Researcher: The target is the MobA-like NTP transferase domain-containing protein from Clostridiaceae: MVSAVIMASGYSTRMRKNKLMLPFKGKPIIEHVIDAIKECNFNEIILVGKEKKVLDIARRKNILTVLNTKAYQGQSQSIKLGILNISSSKGYMFFTGDQPLLNSYTINLLLNTFTKNNDYIVIPKYKNKVGSPTIFPEKFKNELLNLQGDVGGKIVINNHINEILFVNLKNGYSLFDIDTPKDYEYILNKNLYQGCDSYDKQHI

The starting nanobody, numbered sequentially along its chain, is: QVQLVESGGGLVQVGGSLRLSCVVSGSVSSFDQIGWYRQAPGKRREMVADIEGSGEAYYAGSVKGRFTISRDNAKKTSYLQMNNVKPEDTGVYYCRLVYPKSYWGQGTQVTVSS

Structure prediction before any mutation:
């Protein structure tokens, strides 16, 4: 059974506020991610965070928490704390807290793919964009634990290119992350209830 | 090696009170985060209360105002005072210490009867 790790120790350096606490459809962005994860079947769900308000949301949702007092050491610290504070699992699914459009359908699609192919790293893809959440088989646990600095699971992915299974999504909604005020304004102004539109963050 | 042992569980009547204890043994340098969780039959383990090294405590909404978490660093012990218990409080109660990984106790059964 897979365990979920929500990496919520980021610094929001391109935003004037903690982006995970920004309101969207009546609740904070992080709460959308937590709620989508809780609709799915996980062995354990843990949130690794540095800010009280984010940790408090996770606590109220009855998921495990870890206070990351060393977030300045980079993303590898969040990965380590997440894995070390959950029981042994068949795989580890890493989420970021900044994808408010991620839904249980996409999460379950990735979980079902992993169940059928549990020796592969499972990565969502839309067109040429890959993203989170990513599922790592248990066999990569020690490699993930040995990461250092401001590096993440991408290092492990690059070391194991022949052990990757991409899941092609029908649209980019689930991969859309909030990184800038423009991203936030985009989702506030878009009516996403009326059907599947493709998302593609423009780069200049 | 770090070990956690819960005690104080048992049968308690609706509206009654019960105090759980969790004794931590082994080489422990800090209590940065310690908490209480519970599991009812056929349900997932859920957070009940959590206390940080700062002394700040957090409670699940279902127990807020009825349960109190505390800690005694000299005795390496955490307490969960359960007041005004309800049938939905029935379950196995576990303590958890984060250092540097999670350590769990074996659990203590709490049964609330009418």
């Amino acid at each position: 059974m897979v365990s979920a790790v929500i990496m919520a120790s980021g610094y929001s350096t391109r935003m004037r506020k903690n982006k995970l606490m920004l309101p969207f459809k009546g609740k904070p962005i992080i709460e959308h991610v937590i709620d989508a994860i809780k609709e799915c079947n996980f062995n354990e769900i843990i949130l690794v965070g540095k800010e009280k308000k984010v940790l408090d949301i996770a606590r109220r949702k009855n998921i495990l928490t870890v206070l990351n007092t060393k977030a300045y050491q980079g993303q590898s610290q969040s990965i380590k704390l997440g894995i070390l504070n959950i029981s042994s699992s068949k795989g580890y699914m890493f989420f970021t807290g900044d994808q408010p459009l991620l839904n249980s359908y996409t999460i379950n699609l990735l979980l079902n793919t992993f169940t059928k192919n549990n020796d592969y790293i499972v990565i969502p893809k839309y067109k040429n964009k890959v993203g989170s959440p990513t599922i790592f088989p248990e066999k990569f646990k020690n490699e993930l634990l040995n990461l250092q600095g401001d590096v993440g699971g991408k290092i492990v992915i690059n070391n194991h290119i022949n052990e990757i299974l991409f899941v092609n999504l029908k649209n980019g909604y689930s991969l859309f992350d909030i990184d800038t005020p423009k991203d936030y304004e985009y989702i506030l102004n878009k009516n996403l209830y009326q059907g599947c539109d493709s998302y593609d963050k423009q780069h200049i | 090696q770090v070990q956690l042992v819960e005690s104080g569980g048992g049968l308690v009547q609706v509206g009654g009170s019960l105090r759980l204890s969790c004794v931590v043994s082994g080489s422990v340098s800090s209590f940065d985060q310690i908490g209480w969780y519970r599991q009812a039959p056929g349900k997932r383990r859920e957070m009940v209360a959590d206390i940080e090294g700062s002394g700040e405590a957090y409670y699940a909404g279902s127990v807020k105002g009825r349960f109190t978490i505390s800690r005694d660093n000299a005795k390496k012990t955490s307490y969960l005072q359960m007041n005004n218990v309800k049938p939905e409080d029935t379950g196995v109660y576990y303590c958890r210490l984060v250092y540097p990984k999670s350590y769990w106790g074996q659990g203590t059964q709490v049964t609330v009867s009418s």

Modeller: Every structure and effect on binding here comes from computation, not experiment.

Researcher: What does swapping D to Y at position 50, in the binder's CDR2, do?

Modeller: Predicted affinity decreases. D50 forms a salt bridge with R59 on a target helix, which neutral tyrosine cannot replace. The variant has no reliable pose, so its contacts are unknown.

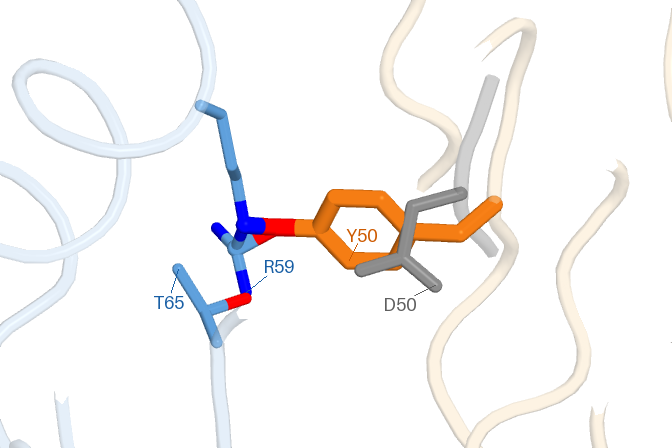
D to Y at position 50 near target R59 and T65, with old side chains gray, new ones orange and target residues blue. Dashes in these pictures mark polar contacts in a single prediction; a bond that most other predictions lack is treated as absent in the text.

Researcher: And Y to P at position 58, with S to D at position 102 in CDR3?

Modeller: Predicted binding is weaker. Y58 lies against the target's K52, D56 and R59, while S102 hydrogen-bonds to its N85. The new pose is uncertain, and either swap could be responsible.

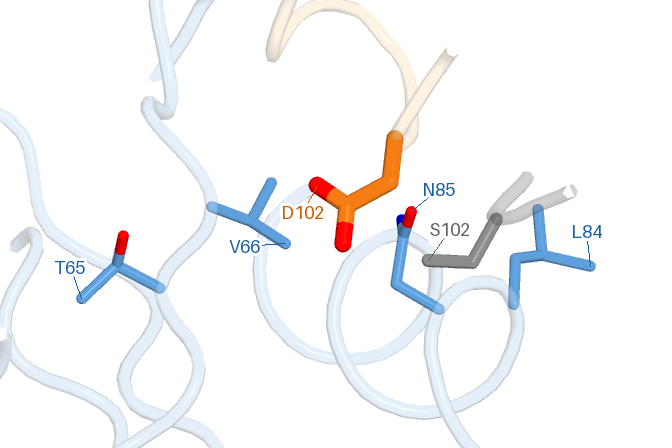
S to D at position 102, with target L84 and N85.

Researcher: What about E to K at position 56 and R to K at position 96?

Modeller: The pair is computed to be unfavorable. E56 forms a salt bridge with target K52, which lysine might repel. R96 touches L64 and hydrogen-bonds to the T65 backbone on a target strand. The variant cannot be placed reliably, and the two effects are inseparable.

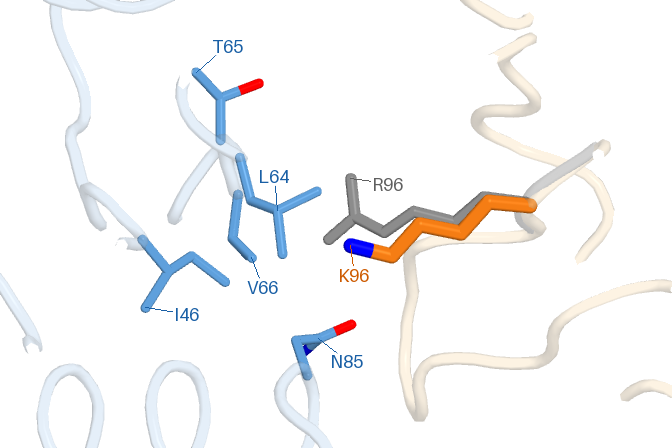
R to K at position 96, overlaid on the earlier pose near target L64 and T65.

Researcher: Suppose CDR3 takes V to I at position 98 and P to V at position 100?

Modeller: Predicted affinity falls, leaving the pose in doubt. Both original residues only graze target N85, with P100 also brushing L84, so the contacts offer little explanation.

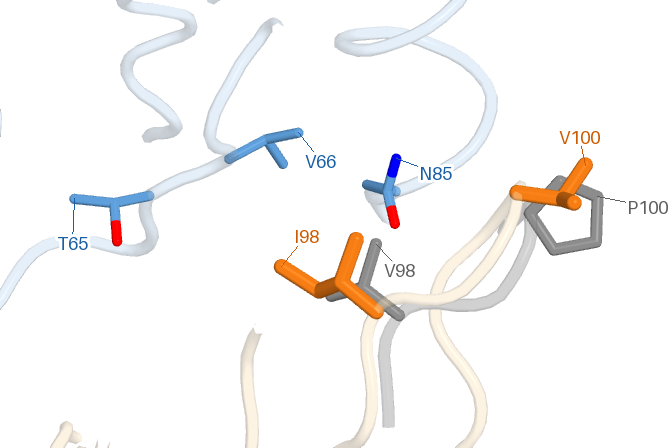
V to I at position 98 and P to V at position 100, with target V66 and N85.

Researcher: And V to I at position 98 alone?

Modeller: Predicted binding is again weaker, with no dependable pose. There may be little room for an extra carbon, though valine's light contact doesn't establish that.

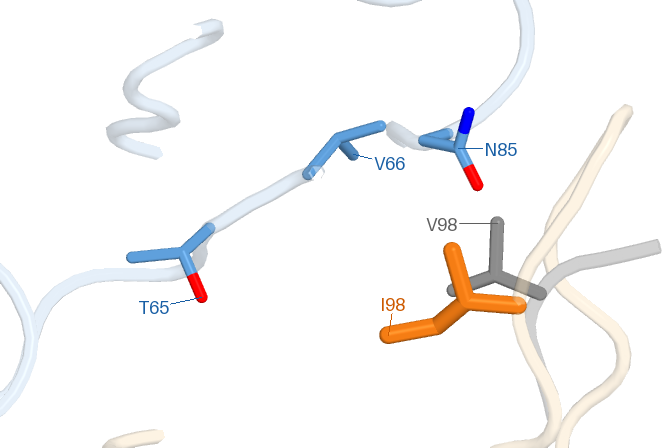
V to I at position 98, with target T65, V66 and N85.

Researcher: How does Y to A at position 58 fare?

Modeller: It is computed to be unfavorable. The pose is unresolved, but alanine is probably too small to cover the target helix as the ring does.

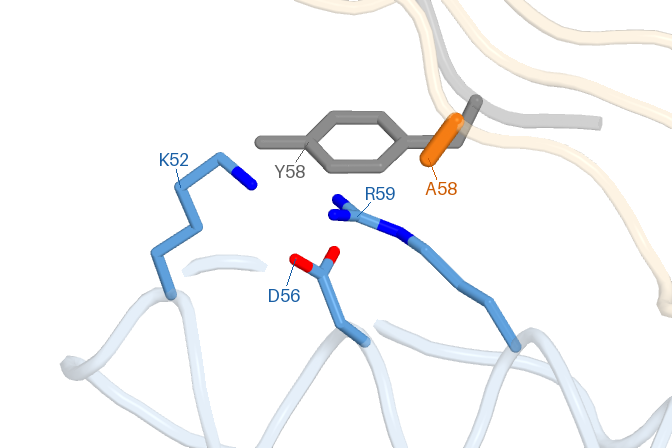
Y to A at position 58, with target K52, D56 and R59.

Researcher: What happens with P to E at position 100?

Modeller: Predicted affinity increases greatly, making this the best design so far. Where proline hardly touched the target, E100 hydrogen-bonds through its backbone to N85. Unlike proline, glutamate has a backbone NH and lets the loop bend more freely, which may matter more than its charge. Elsewhere, Y58 gains a hydrogen bond to the target's R60 backbone, and S102 loses one to N85's backbone.

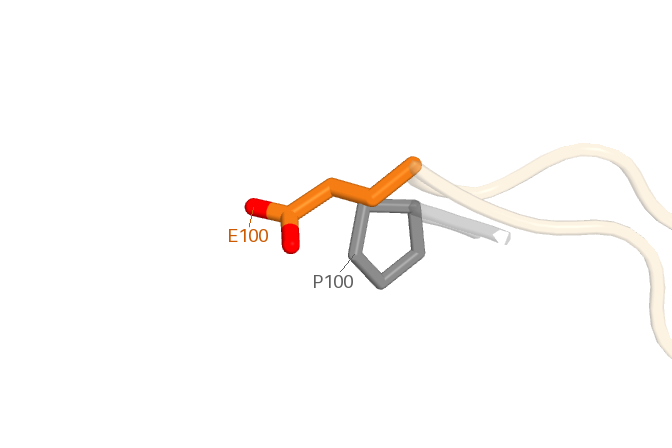
P to E at position 100, with no target residue close enough to draw.

Researcher: Building on that, what about A to Y at position 57 and R to I at position 96?

Modeller: Predicted binding is much weaker, with no trustworthy pose. A57 only skims target K52, and isoleucine cannot supply arginine's side-chain hydrogen bonding toward T65. Either swap may contribute.

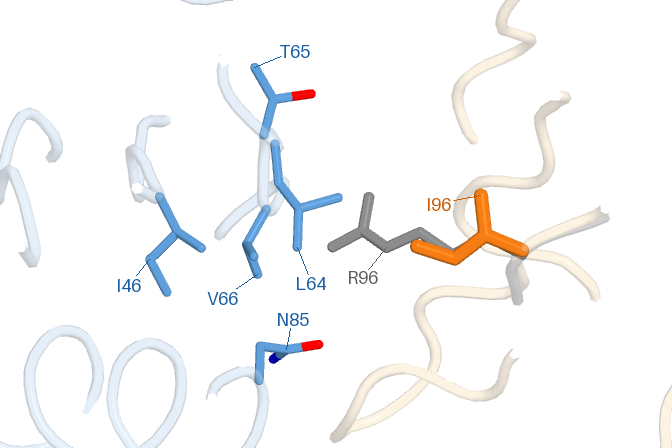
R to I at position 96, with target L64, T65 and V66.

Researcher: And D to Q at position 50?

Modeller: Predicted affinity drops sharply. Glutamine is polar but cannot form aspartate's salt bridge with target R59. Though the pose is uncertain, this suggests the charge matters.

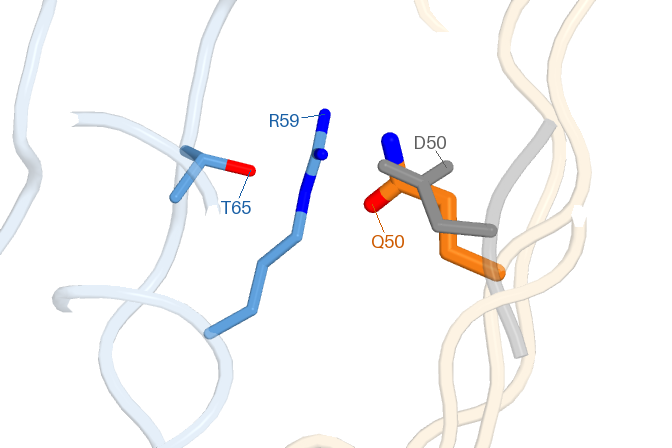
D to Q at position 50, with target R59 and T65.

Researcher: What comes of Y to F at position 58 with E to I at position 100?

Modeller: Predicted binding is stronger, and this becomes the best design so far. F58 still rests against target D56, R59 and R60, without tyrosine's hydrogen bond to R60. I100 keeps the backbone bond to N85. Neither hydroxyl nor charge seems essential, but the contacts don't explain the gain or show which swap provides it.

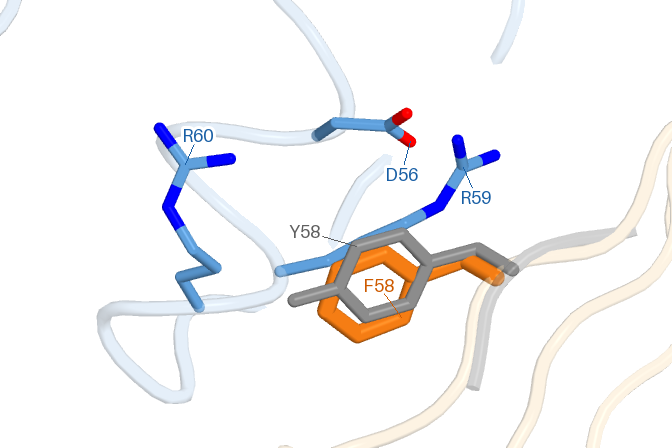
Y to F at position 58, with target D56, R59 and R60.

Researcher: And adding S to T at position 102?

Modeller: Predicted affinity increases, so T102 joins the best design so far. Like serine, it hydrogen-bonds to target N85 through both backbone and side chain, though it packs less against it. Binder Q33, in CDR1, gains contact with target V66. Threonine's branched side chain may steady the loop.

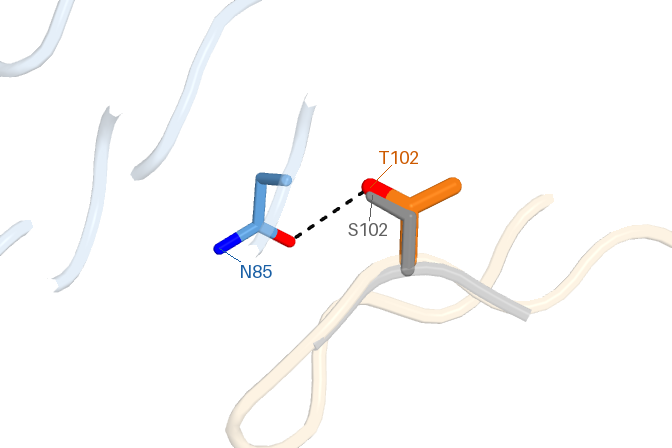
S to T at position 102, with target N85.

Researcher: How about D to E at position 32, in CDR1, and D to N at position 50?

Modeller: Together they are computed to be strongly unfavorable. D32 grazes target L67 and T69, and E32 only T69. N50 loses the salt bridge and scarcely reaches R59. Binder Q33, E52 and A57 also lose contacts with T65, L67 and K52, respectively. The missing charge is a likely cause, though it isn't isolated here.

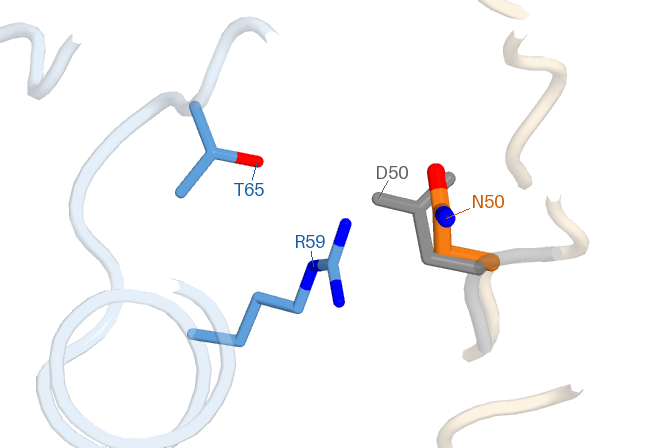
D to N at position 50, with target R59 and T65.

Researcher: What of V to S at position 98 with I to W at position 100?

Modeller: Predicted binding is far weaker, and the pose is unreliable. V98 now nestles against target V66, a hydrophobic contact that serine would suit poorly. Tryptophan's bulk might also disturb the backbone bond from position 100 to N85.

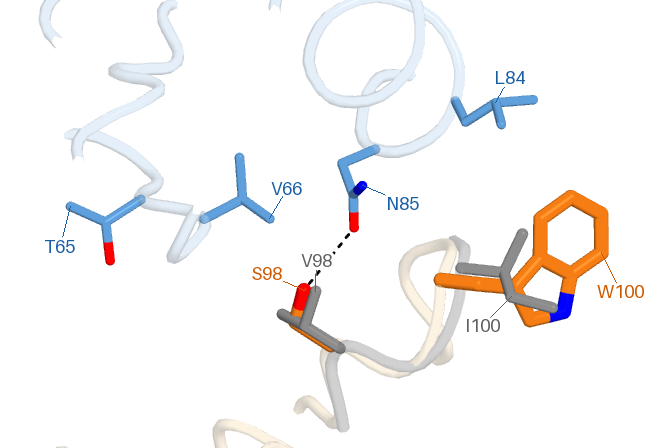
V to S at position 98 and I to W at position 100, with target V66, L84 and N85.

Researcher: And E to D at position 56 with I to L at position 100?

Modeller: Predicted affinity is essentially unchanged, so neither swap is kept. D56 on the binder touches target K52 as E56 does, and L100 preserves the backbone bond to N85.

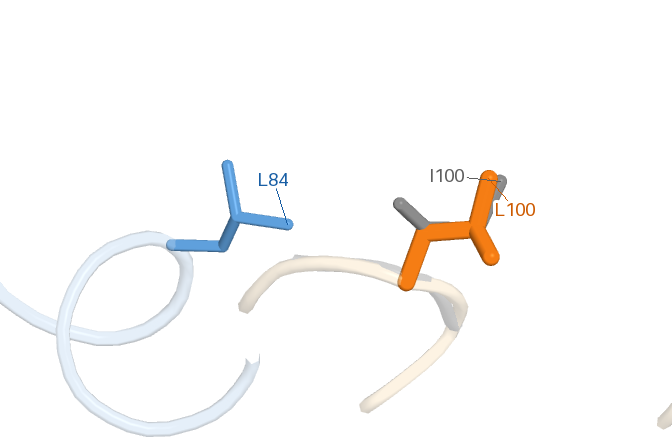
I to L at position 100, with target L84.

Researcher: What does R to H at position 96 do?

Modeller: Predicted affinity decreases steeply, with no credible pose. Histidine is probably too short to both lie along target L64 and reach the T65 backbone. The earlier lysine and isoleucine variants are consistent with a need for arginine, though each carries another swap.

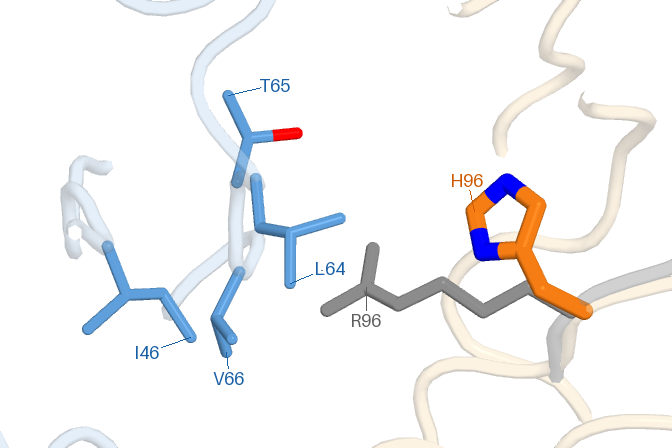
R to H at position 96, overlaid on the earlier pose near target L64 and T65.

Researcher: And D to E at position 50?

Modeller: Predicted binding stays about level, and D50 remains. Glutamate keeps the salt bridge with target R59, packing less against it but adding a hydrogen bond to T65, while binder Q33 gains contact with L67. Given the tyrosine, glutamine and asparagine variants, charge appears more important than length.

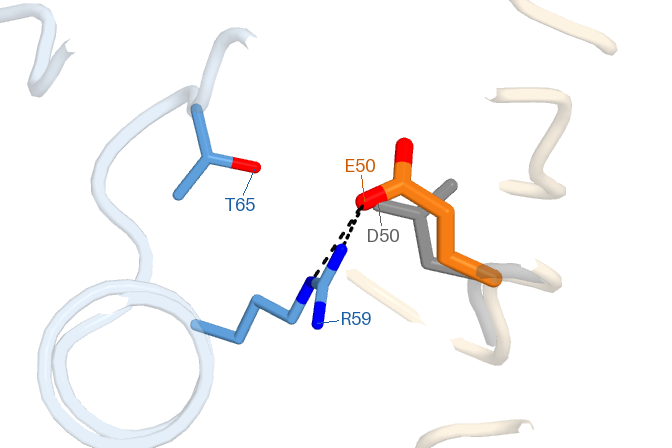
D to E at position 50, with target R59 and T65.

Researcher: What about E to D at position 52 with F to Q at position 58?

Modeller: That combination is computed to be highly unfavorable, and its pose is unclear. Binder E52 forms a salt bridge with target R59 and touches L67, which shorter aspartate may struggle to do. Glutamine also removes the ring covering the helix, so either could be the cause.

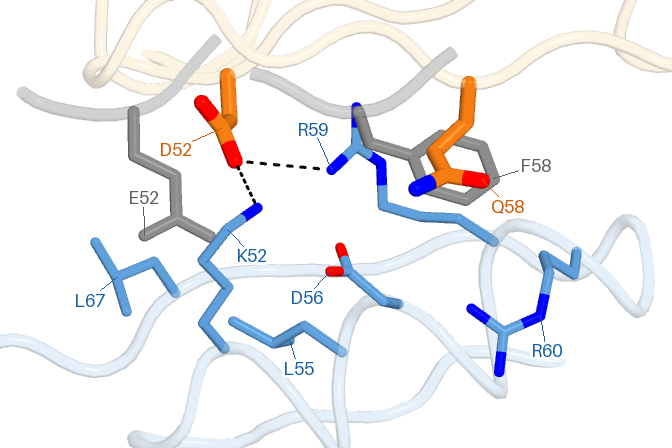
E to D at position 52 and F to Q at position 58, with target D56, R59, R60 and L67.

Researcher: And F to R at position 58?

Modeller: Predicted binding is much weaker, without a convincing pose. Arginine would replace the ring with a positive charge beside target R59 and R60. Every nonaromatic replacement here, alone or paired, lowers predicted affinity, suggesting that the flat packing surface matters.

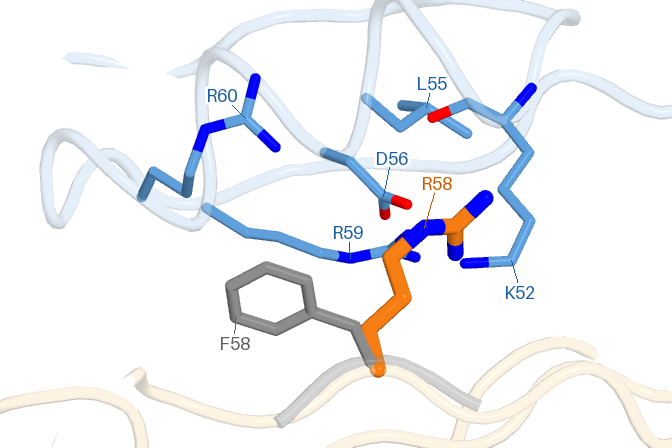
F to R at position 58, overlaid on the earlier pose near target D56, R59 and R60.

Researcher: Which design is best overall?

Modeller: The one with Y to F at position 58, P to I at position 100 and S to T at position 102. Its modelled interface is confident, and its predicted binding is far stronger than the starting design's: QVQLVESGGGLVQVGGSLRLSCVVSGSVSSFDQIGWYRQAPGKRREMVADIEGSGEAFYAGSVKGRFTISRDNAKKTSYLQMNNVKPEDTGVYYCRLVYIKTYWGQGTQVTVSS

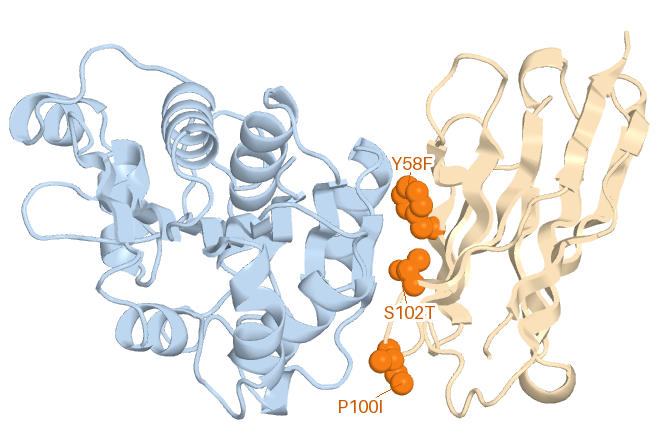
The final complex, with the target pale blue, the binder pale orange and changed side chains as orange spheres.

Researcher: So what does this target want from a binder?

Modeller: Against the helix carrying R59, the predictions favor an acidic side chain at binder position 50, supported by E52, and an aromatic ring at 58. Along the target strand from L64 to L67, they favor keeping R96 and compact, hydrophobic V98. Binder Q33 also hydrogen-bonds to that strand, and framework Y37 and W104 contact L64, though no variant tests those three.

Near target N85, they favor threonine at 102 and a residue at 100 whose backbone can hydrogen-bond, such as isoleucine or leucine. They argue against neutralizing position 50, removing the ring at 58, replacing R96 or V98, and keeping proline at 100.